The chemical problem at this site on an arsenate reductase family protein is to cover a largely nonpolar helical surface while accommodating the glutamates and lysines around it. The binder is an antibody Fv. All structures and outcomes here are computed, and none has been tested by experiment.

Target sequence: MTPLFLQYPACSTCQKAKKWLIENNIEYTNRLIVEDNPTVEELKAWIPRSGLPIKKFFNTSGLVYKELKLSEKLPSMTEEEQIALLATNGKLVKRPLVVTDSFVLVGFKPDEWEKLK

Starting Fv: VH: DVQLQESGPSLVKPSQTLSLTCSVTGDKKTGPWWSWIRKFPGNRLEYMGFVFTEFVTFYNPSLKSRISITRDTSKNQYYLDLNSVTTEDTATYYCANLTEGYWGQGTLVTVSA VL: DIVLTQSPATLSVTPGNSVSLSCRASQSIGKSLHWYQQKSHESPRLLIKYAKRLASGIPSRFSGSGSGTDFTLSINSVETEDFGMYFCQQKYNLIYTFGGGTKLEIK

Computed backbone of the complex, before any changes:
Amino acid sequence: MTPLFLQYPACSTCQKAKKWLIENNIEYTNRLIVEDNPTVEELKAWIPRSGLPIKKFFNTSGLVYKELKLSEKLPSMTEEEQIALLATNGKLVKRPLVVTDSFVLVGFKPDEWEKLK
Amino acid sequence: DVQLQESGPSLVKPSQTLSLTCSVTGDKKTGPWWSWIRKFPGNRLEYMGFVFTEFVTFYNPSLKSRISITRDTSKNQYYLDLNSVTTEDTATYYCANLTEGYWGQGTLVTVSA
Amino acid sequence: DIVLTQSPATLSVTPGNSVSLSCRASQSIGKSLHWYQQKSHESPRLLIKYAKRLASGIPSRFSGSGSGTDFTLSINSVETEDFGMYFCQQKYNLIYTFGGGTKLEIK
Repeated sequence: MTPLFLQYPACSTCQKAKKWLIENNIEYTNRLIVEDNPTVEELKAWIPRSGLPIKKFFNTSGLVYKELKLSEKLPSMTEEEQIALLATNGKLVKRPLVVTDSFVLVGFKPDEWEKLK
Repeated sequence: DVQLQESGPSLVKPSQTLSLTCSVTGDKKTGPWWSWIRKFPGNRLEYMGFVFTEFVTFYNPSLKSRISITRDTSKNQYYLDLNSVTTEDTATYYCANLTEGYWGQGTLVTVSA
Repeated sequence: DIVLTQSPATLSVTPGNSVSLSCRASQSIGKSLHWYQQKSHESPRLLIKYAKRLASGIPSRFSGSGSGTDFTLSINSVETEDFGMYFCQQKYNLIYTFGGGTKLEIK
């Protein structure tokens, strides 16, 4: 399967991840995480496939996260509510993401991204 | 299809509270992000805010001391309360789901003594 | 607030001709700019998402371009149904703002 690479071009971490993919000759399908944001159904599948807690999918350094004061509010929300919230605004979603049939990578971590080779 | 319909008074006196209801009908749920927008005479649009859950709301800072947006999921209704209105609050009020781009038809509210 | 300035305020066109409408933002908003059409006594209709992505059901004669601060909505071969008001809207932050509009009218 060709990996799905969800990224935001203005983000420096996404630029580093894109460079890493090209330098390692990894073919990928590009998806703009803000303009073509993840759906509820996608997040329901991707979060368990990542093996990470749902909080790791939030862009906690982002302006939307801070303005909604989500650090205070997420603990009182159900997982279903948190997924619905992530699907409303792509700026809330942690980037980059890489999605494959067997695993999901959240954020750019070169040692973890070795699985793409 | 999803349909949005605003309802409430068309005339409100200064210093009173403007209260509007948005009723949502249809088979398909839209996203949970329910917004209110108003259009002033002269066609200027102002974003008022949204409700997502009882815990997650956003209000335009220009209105935040006067505005409340709430929901009743059992009735599939969303509410706008705007306190202490003046004639400058005369506008057409829209409810909308801006994630999907669905807007109601709007309701004109005149604030006049 | 991010100010959106639309020009011209009114644009007269003969059906069949093409037009371009301008929207300028007071700061860079990347591609977080949407275009709406509103005809008299109707609700706004989403035309373009994220500067250039055509919304569902919108004819291909509509197109958008631009990024940063300068954005253009183009209508190729204007049809009589296209007359009305056109607004840009930014979705860069939660305080969404709208342009003042361009009225497209028959020449």

Numbering is sequential along each chain, not by an antibody scheme. Binder residues are marked HC (heavy chain) or LC (light chain); unmarked residues are the target's.

The first design puts tyrosine in place of both HC Phe52 and HC Phe55, and histidine in place of LC Arg53. The originals respectively pack against Met77, Ala84 and Leu85, hydrogen-bond through the backbone to Lys73, and engage Glu35. Binding drops, per the model. HC Tyr52 adds hydrogen bonds to the Glu81 and Leu85 backbone, but HC Val56 loses Leu68 and LC His53 only hydrogen-bonds to Glu35. Lost packing may outweigh the new bonds.

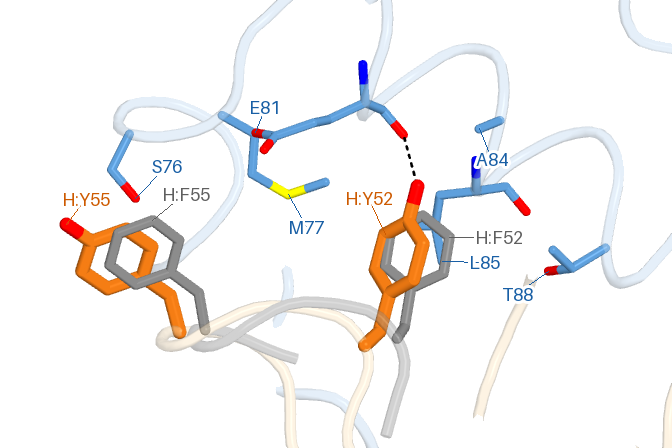
Tyrosines in place of HC Phe52 and HC Phe55 near Ser76, Met77 and Leu85, with old side chains gray, new ones orange and target residues blue. Each close-up shows one of several predicted models, with close polar atoms joined by dashes; the text goes by what most predictions agree on, which may be fewer bonds.

The next design has methionine in place of HC Phe52, and tyrosine in place of both LC Arg53 and LC Leu94, which rests on Val64, Glu67 and Leu68. Introduced into the working design, these swaps produce a large predicted loss in binding. No reliable pose emerges, possibly because both nonpolar contacts are reshaped at once.

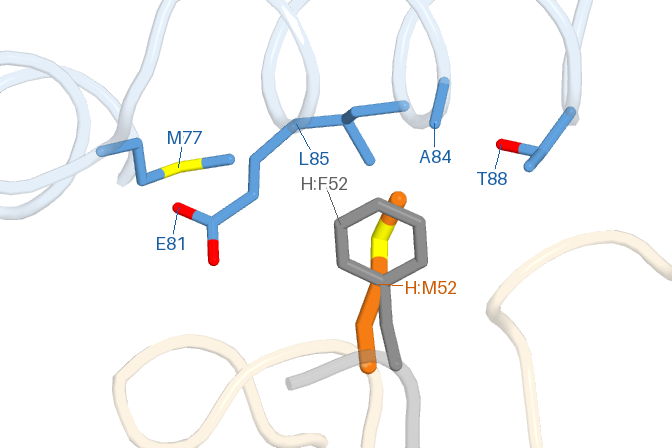
Methionine in place of HC Phe52, near Met77, Ala84 and Leu85.

Isoleucine in place of HC Phe50, which touches Leu68, comes with methionine in place of HC Phe55 and aspartate in place of LC Tyr50, which lies against Val34 and Glu35. Calculations indicate that the set strongly disfavors complex formation. The pose is unresolved, though a carboxylate beside Glu35 could be repulsive.

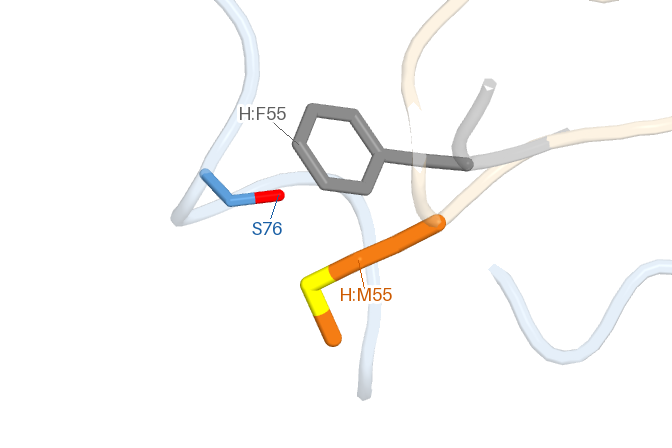
Methionine in place of HC Phe55, near Ser76.

Another design carries tyrosine in place of HC Phe52, tryptophan in place of HC Phe55 and proline in place of HC Phe58, which grazes Glu67 and Leu68. Judged against the working design, it confers greatly diminished predicted binding. The model cannot place it dependably; proline may distort this contact loop, CDR-H2.

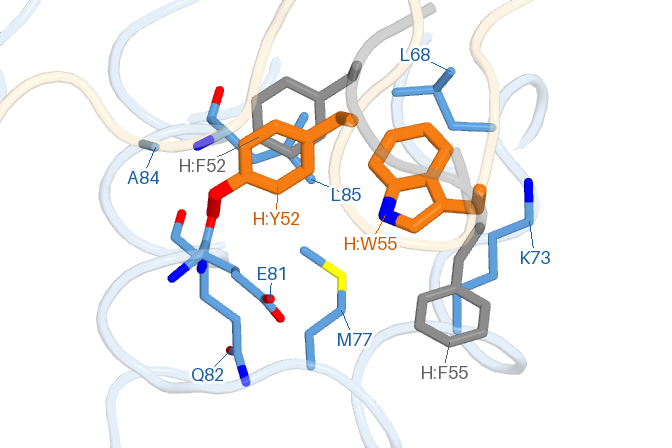
Tyrosine in place of HC Phe52 and tryptophan in place of HC Phe55, near Lys73, Met77 and Leu85.

Threonine in place of HC Val56 is joined by arginine in place of both LC Lys31 and LC Tyr92. The valine meets Leu68, Lys73 and Met77, the lysine brushes Glu35, and the tyrosine's backbone bonds to Lys91. Incorporating these is expected to reduce affinity sharply. No trustworthy complex forms, perhaps because a hydroxyl enters nonpolar surroundings or a positive charge approaches Lys91.

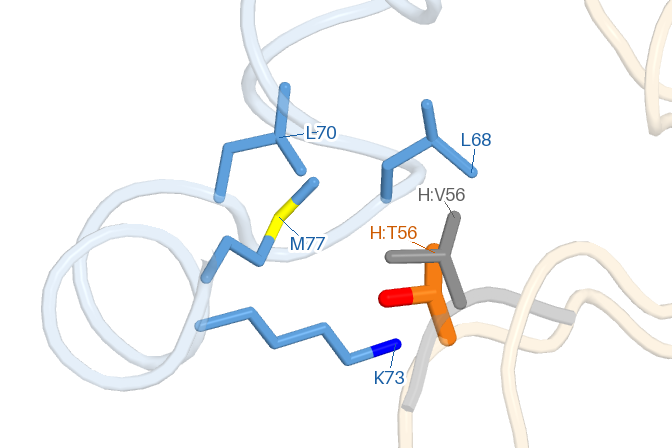
Threonine in place of HC Val56, near Leu68, Lys73 and Met77.

Isoleucine in place of LC Arg53, at Glu35, is evaluated with valine in place of LC Leu94, at Val64, Glu67 and Leu68. This binder is predicted to bind about as strongly as the working design, which is retained. LC Ile53 still touches Glu35, while LC Val94 gives up Val64 but gains a backbone bond to Glu67, suggesting an even trade.

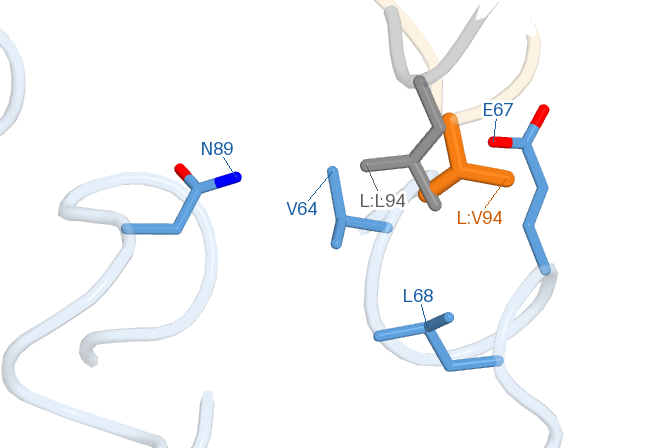
Valine in place of LC Leu94, near Val64, Glu67 and Leu68.

Asparagine in place of HC Leu98, which has no stable contact, accompanies arginine in place of LC Lys31, at the edge of Glu35. Binding rises, per the model, and this becomes the working design. LC Arg31 lies against Glu35 and forms a salt bridge, while HC Asn98 stays clear of the target. The guanidinium's reach is the likelier explanation, although neither swap is tested alone.

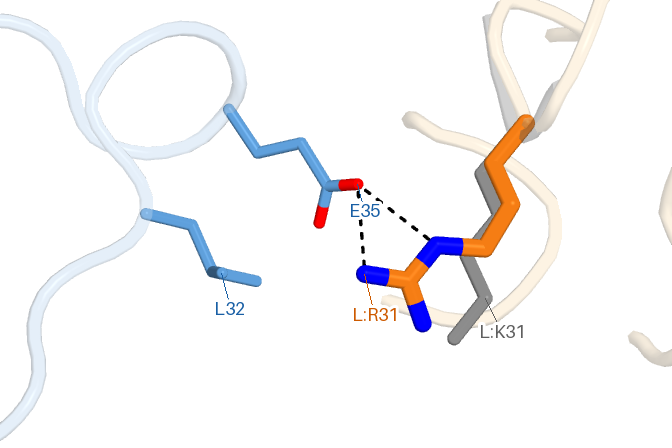
Arginine in place of LC Lys31, near Leu32 and Glu35.

The following design has tyrosine in place of both HC Phe52 and LC Leu94, on the nonpolar helices, and asparagine in place of LC Tyr50, at Val34 and Glu35. Together they produce a loss in modelled binding. Both new tyrosines find hydrogen bonds, but the pose shifts, LC Asn50 loses contact, HC Phe50 leaves Leu68 and LC Tyr92 releases Lys91. The added bonds apparently cannot compensate.

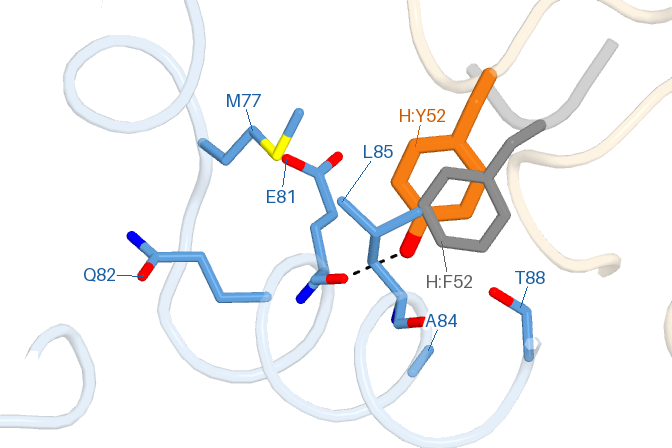
Tyrosine in place of HC Phe52, near Met77, Glu81 and Leu85.

Lysine in place of HC Phe50, leucine in place of LC Arg31 and threonine in place of LC Tyr92 alter the partners of Leu68, Glu35 and Lys91, respectively. Calculations indicate that complex formation is heavily disfavored. No credible pose is found; removing a salt bridge and putting charge beside Leu68 are both plausible causes.

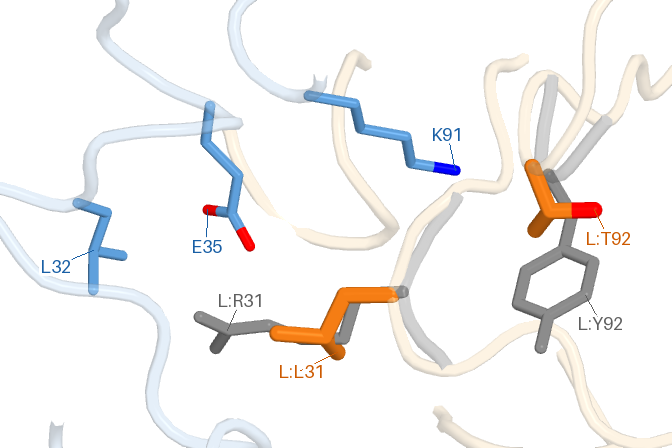
Leucine in place of LC Arg31 and threonine in place of LC Tyr92, overlaid on the earlier design's pose near Glu35 and Lys91.

Tyrosine in place of LC Arg53, which bonds to the Glu35 backbone, comes with arginine in place of LC Lys91 and tryptophan in place of LC Tyr96. The lysine skims the target's Lys91, and LC Tyr96 makes no lasting contact. Judged against the working design, the set confers essentially no predicted change and is not kept. LC Tyr53 only grazes Asp36 and the other two make no stable contact, so the lost bond seems dispensable.

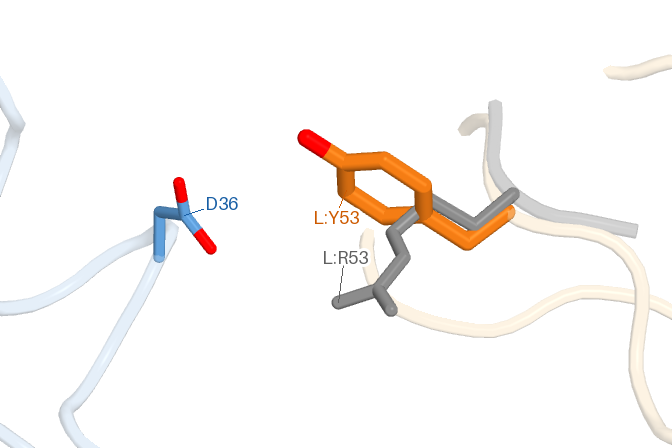
Tyrosine in place of LC Arg53 near Asp36, with the old binder overlaid on the new pose.

Histidine in place of HC Phe52, arginine in place of HC Phe55 and serine in place of LC Arg53 change residues that meet the Leu85 patch, Lys73 and Glu35. Incorporating them is expected to reduce affinity greatly. The binder has no well-defined placement; histidine may be too polar for the patch, and arginine may repel Lys73.

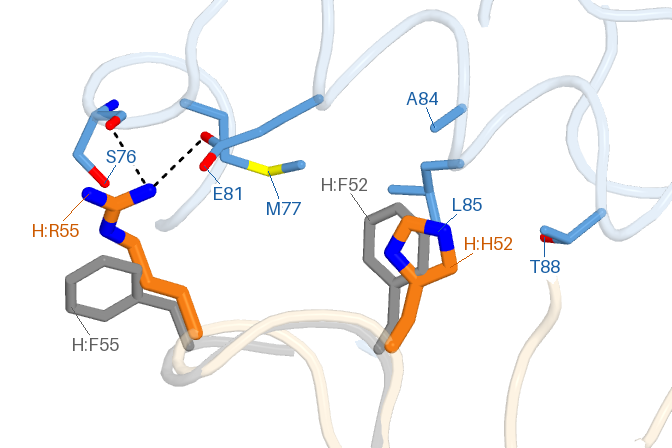
Histidine in place of HC Phe52 and arginine in place of HC Phe55, near Ser76, Met77 and Leu85.

Aspartate in place of LC Gly30, serine in place of LC Lys52 and threonine in place of LC Asn93 are evaluated at positions without lasting contacts. This binder is predicted to bind more strongly and becomes the working design. LC Asp30 hydrogen-bonds to Tyr8, LC Thr93 brushes Glu67, and HC Trp33 gains a bond to Thr88. Extending the interface to Tyr8 probably contributes, but the swaps share the credit.

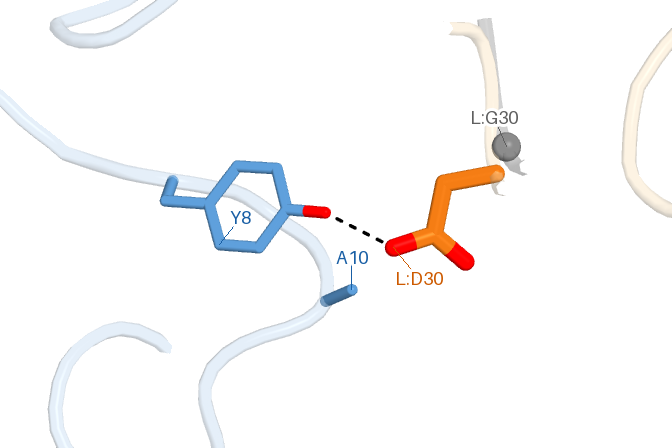
Aspartate in place of LC Gly30, near Tyr8 and Ala10.

Leucine in place of HC Trp33, which contacts Thr88 and Asn89, is combined with aspartate in place of LC Ser32 and serine in place of LC Lys91, both hydrogen-bonded to the target's Lys91. Binding rises, per the model, and all three swaps carry forward. HC Leu33 stays against Thr88, LC Asp32 forms a salt bridge with Lys91, and LC Ser91 only skims it. Adding a negative charge and removing a positive one likely suits that lysine.

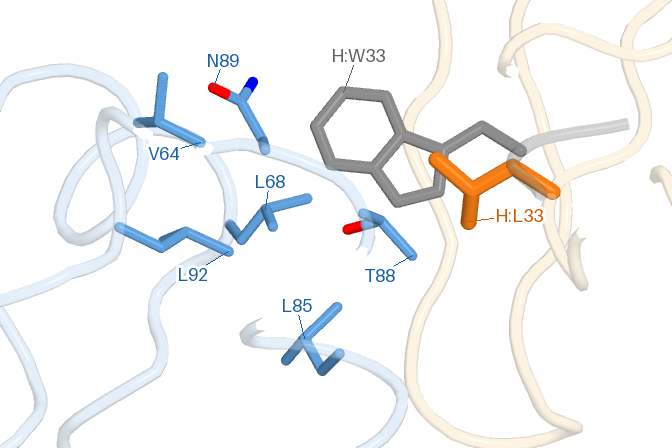
Leucine in place of HC Trp33, near Leu68, Leu85, Thr88 and Asn89.

Valine in place of HC Phe55, at Lys73, is paired with methionine in place of LC Leu94, at Val64, Glu67 and Leu68. The pair produces no net change in predicted binding, and the working design stands. LC Met94 reproduces the leucine's contacts and HC Val55 keeps the backbone bond to Lys73, which evidently needs no aromatic ring.

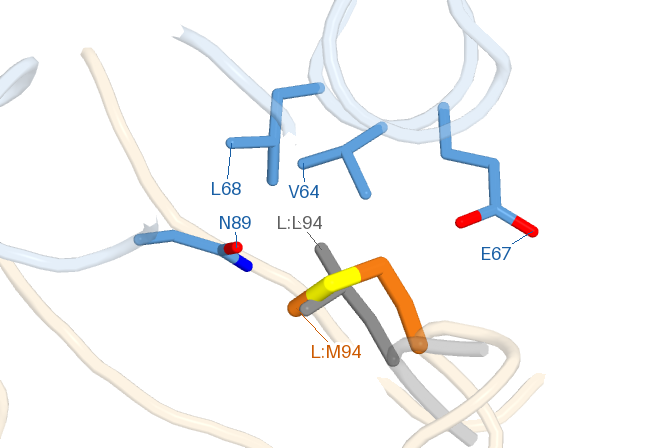
Methionine in place of LC Leu94, near Val64, Glu67 and Leu68.

Methionine in place of LC Leu94 returns with leucine in place of HC Gly31 and methionine in place of LC Ala55, two residues without stable contacts. Calculations indicate that this disfavors complex formation. HC Leu31 reaches Glu81 and Ala84, but LC Met94 loses Leu68 and the bond to Glu67, and HC Pro32 leaves Thr88. The binder may sit differently, though no single cause stands out.

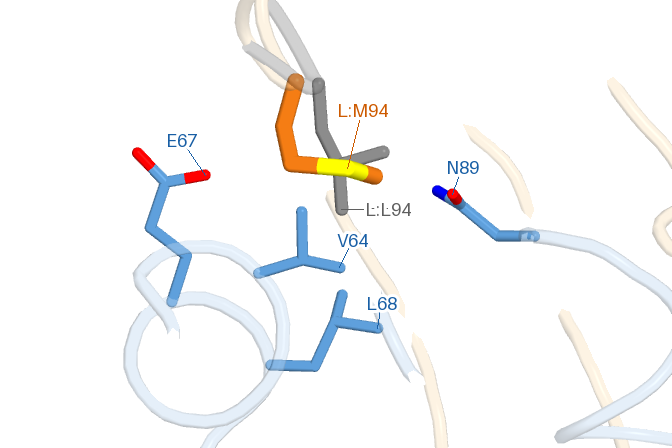
Methionine in place of LC Leu94, beside Val64, Glu67, Leu68 and Asn89.

Leucine in place of both HC Gly31 and LC Ile95 again changes residues that stay off the target. Judged against the working design, this confers about the same predicted binding and is not adopted. Neither leucine makes lasting contact, and small gains at Leu70 and Glu67 may offset the loss of LC Leu94's backbone bond.

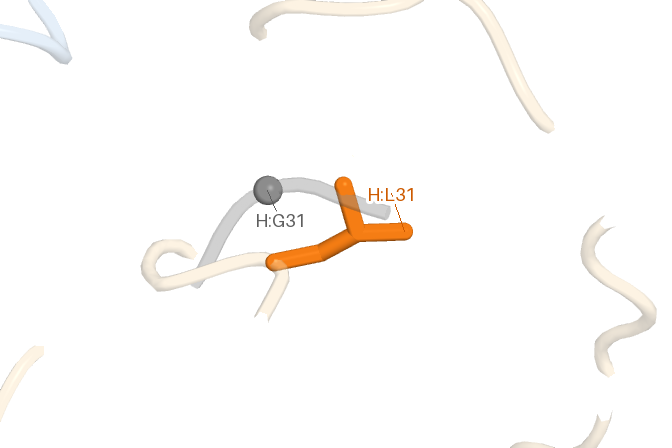
Leucine in place of HC Gly31, with no target residue close enough to draw.

Methionine in place of HC Phe55, proline in place of HC Val56 and threonine in place of LC Arg53 affect contacts with Lys73 and Met77 and what is now a salt bridge to Glu35. Incorporating them is expected to cut affinity severely. No convincing pose results; proline may bend the backbone that bonds to Lys73.

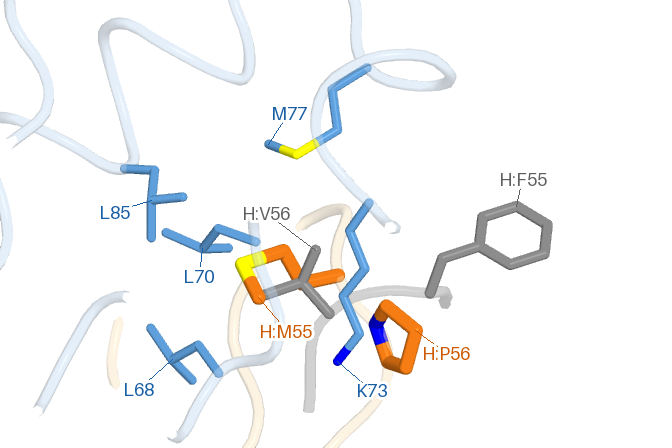
Methionine in place of HC Phe55 and proline in place of HC Val56, near Leu68, Lys73 and Met77.

The best design overall has a confidently modelled interface and is predicted to bind far better than the start. It carries HC Leu33 and HC Asn98, with LC Asp30, LC Arg31, LC Asp32, LC Ser52, LC Ser91 and LC Thr93.

Final Fv: VH: DVQLQESGPSLVKPSQTLSLTCSVTGDKKTGPLWSWIRKFPGNRLEYMGFVFTEFVTFYNPSLKSRISITRDTSKNQYYLDLNSVTTEDTATYYCANNTEGYWGQGTLVTVSA VL: DIVLTQSPATLSVTPGNSVSLSCRASQSIDRDLHWYQQKSHESPRLLIKYASRLASGIPSRFSGSGSGTDFTLSINSVETEDFGMYFCQQSYTLIYTFGGGTKLEIK

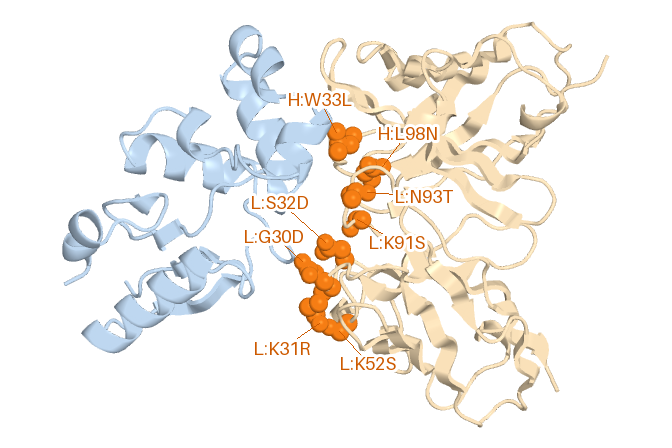
The final complex, with the target pale blue, the binder pale orange and side chains that differ from the start as orange spheres.

The predictions favor a nonpolar core bordered by matched charges. HC Phe50, HC Phe52 and HC Val56 cover Leu68, Ala84, Leu85 and Met77, while HC Pro32 and HC Leu33 meet Thr88. LC Leu94 covers Val64 and Leu68, with valine or methionine tolerated in some combinations. At the border, the model prefers LC Asp30 toward Tyr8, LC Arg31 toward Glu35, LC Asp32 toward Lys91, and the ring of LC Tyr50 over Val34. HC Phe55 and LC Tyr92 contribute backbone bonds, and LC Arg53 appears replaceable.

Although the swaps always come in groups, the predictions argue against polar replacements in the core, proline in CDR-H2, like charges facing Glu35 or Lys91, and trading established packing for extra hydrogen bonds.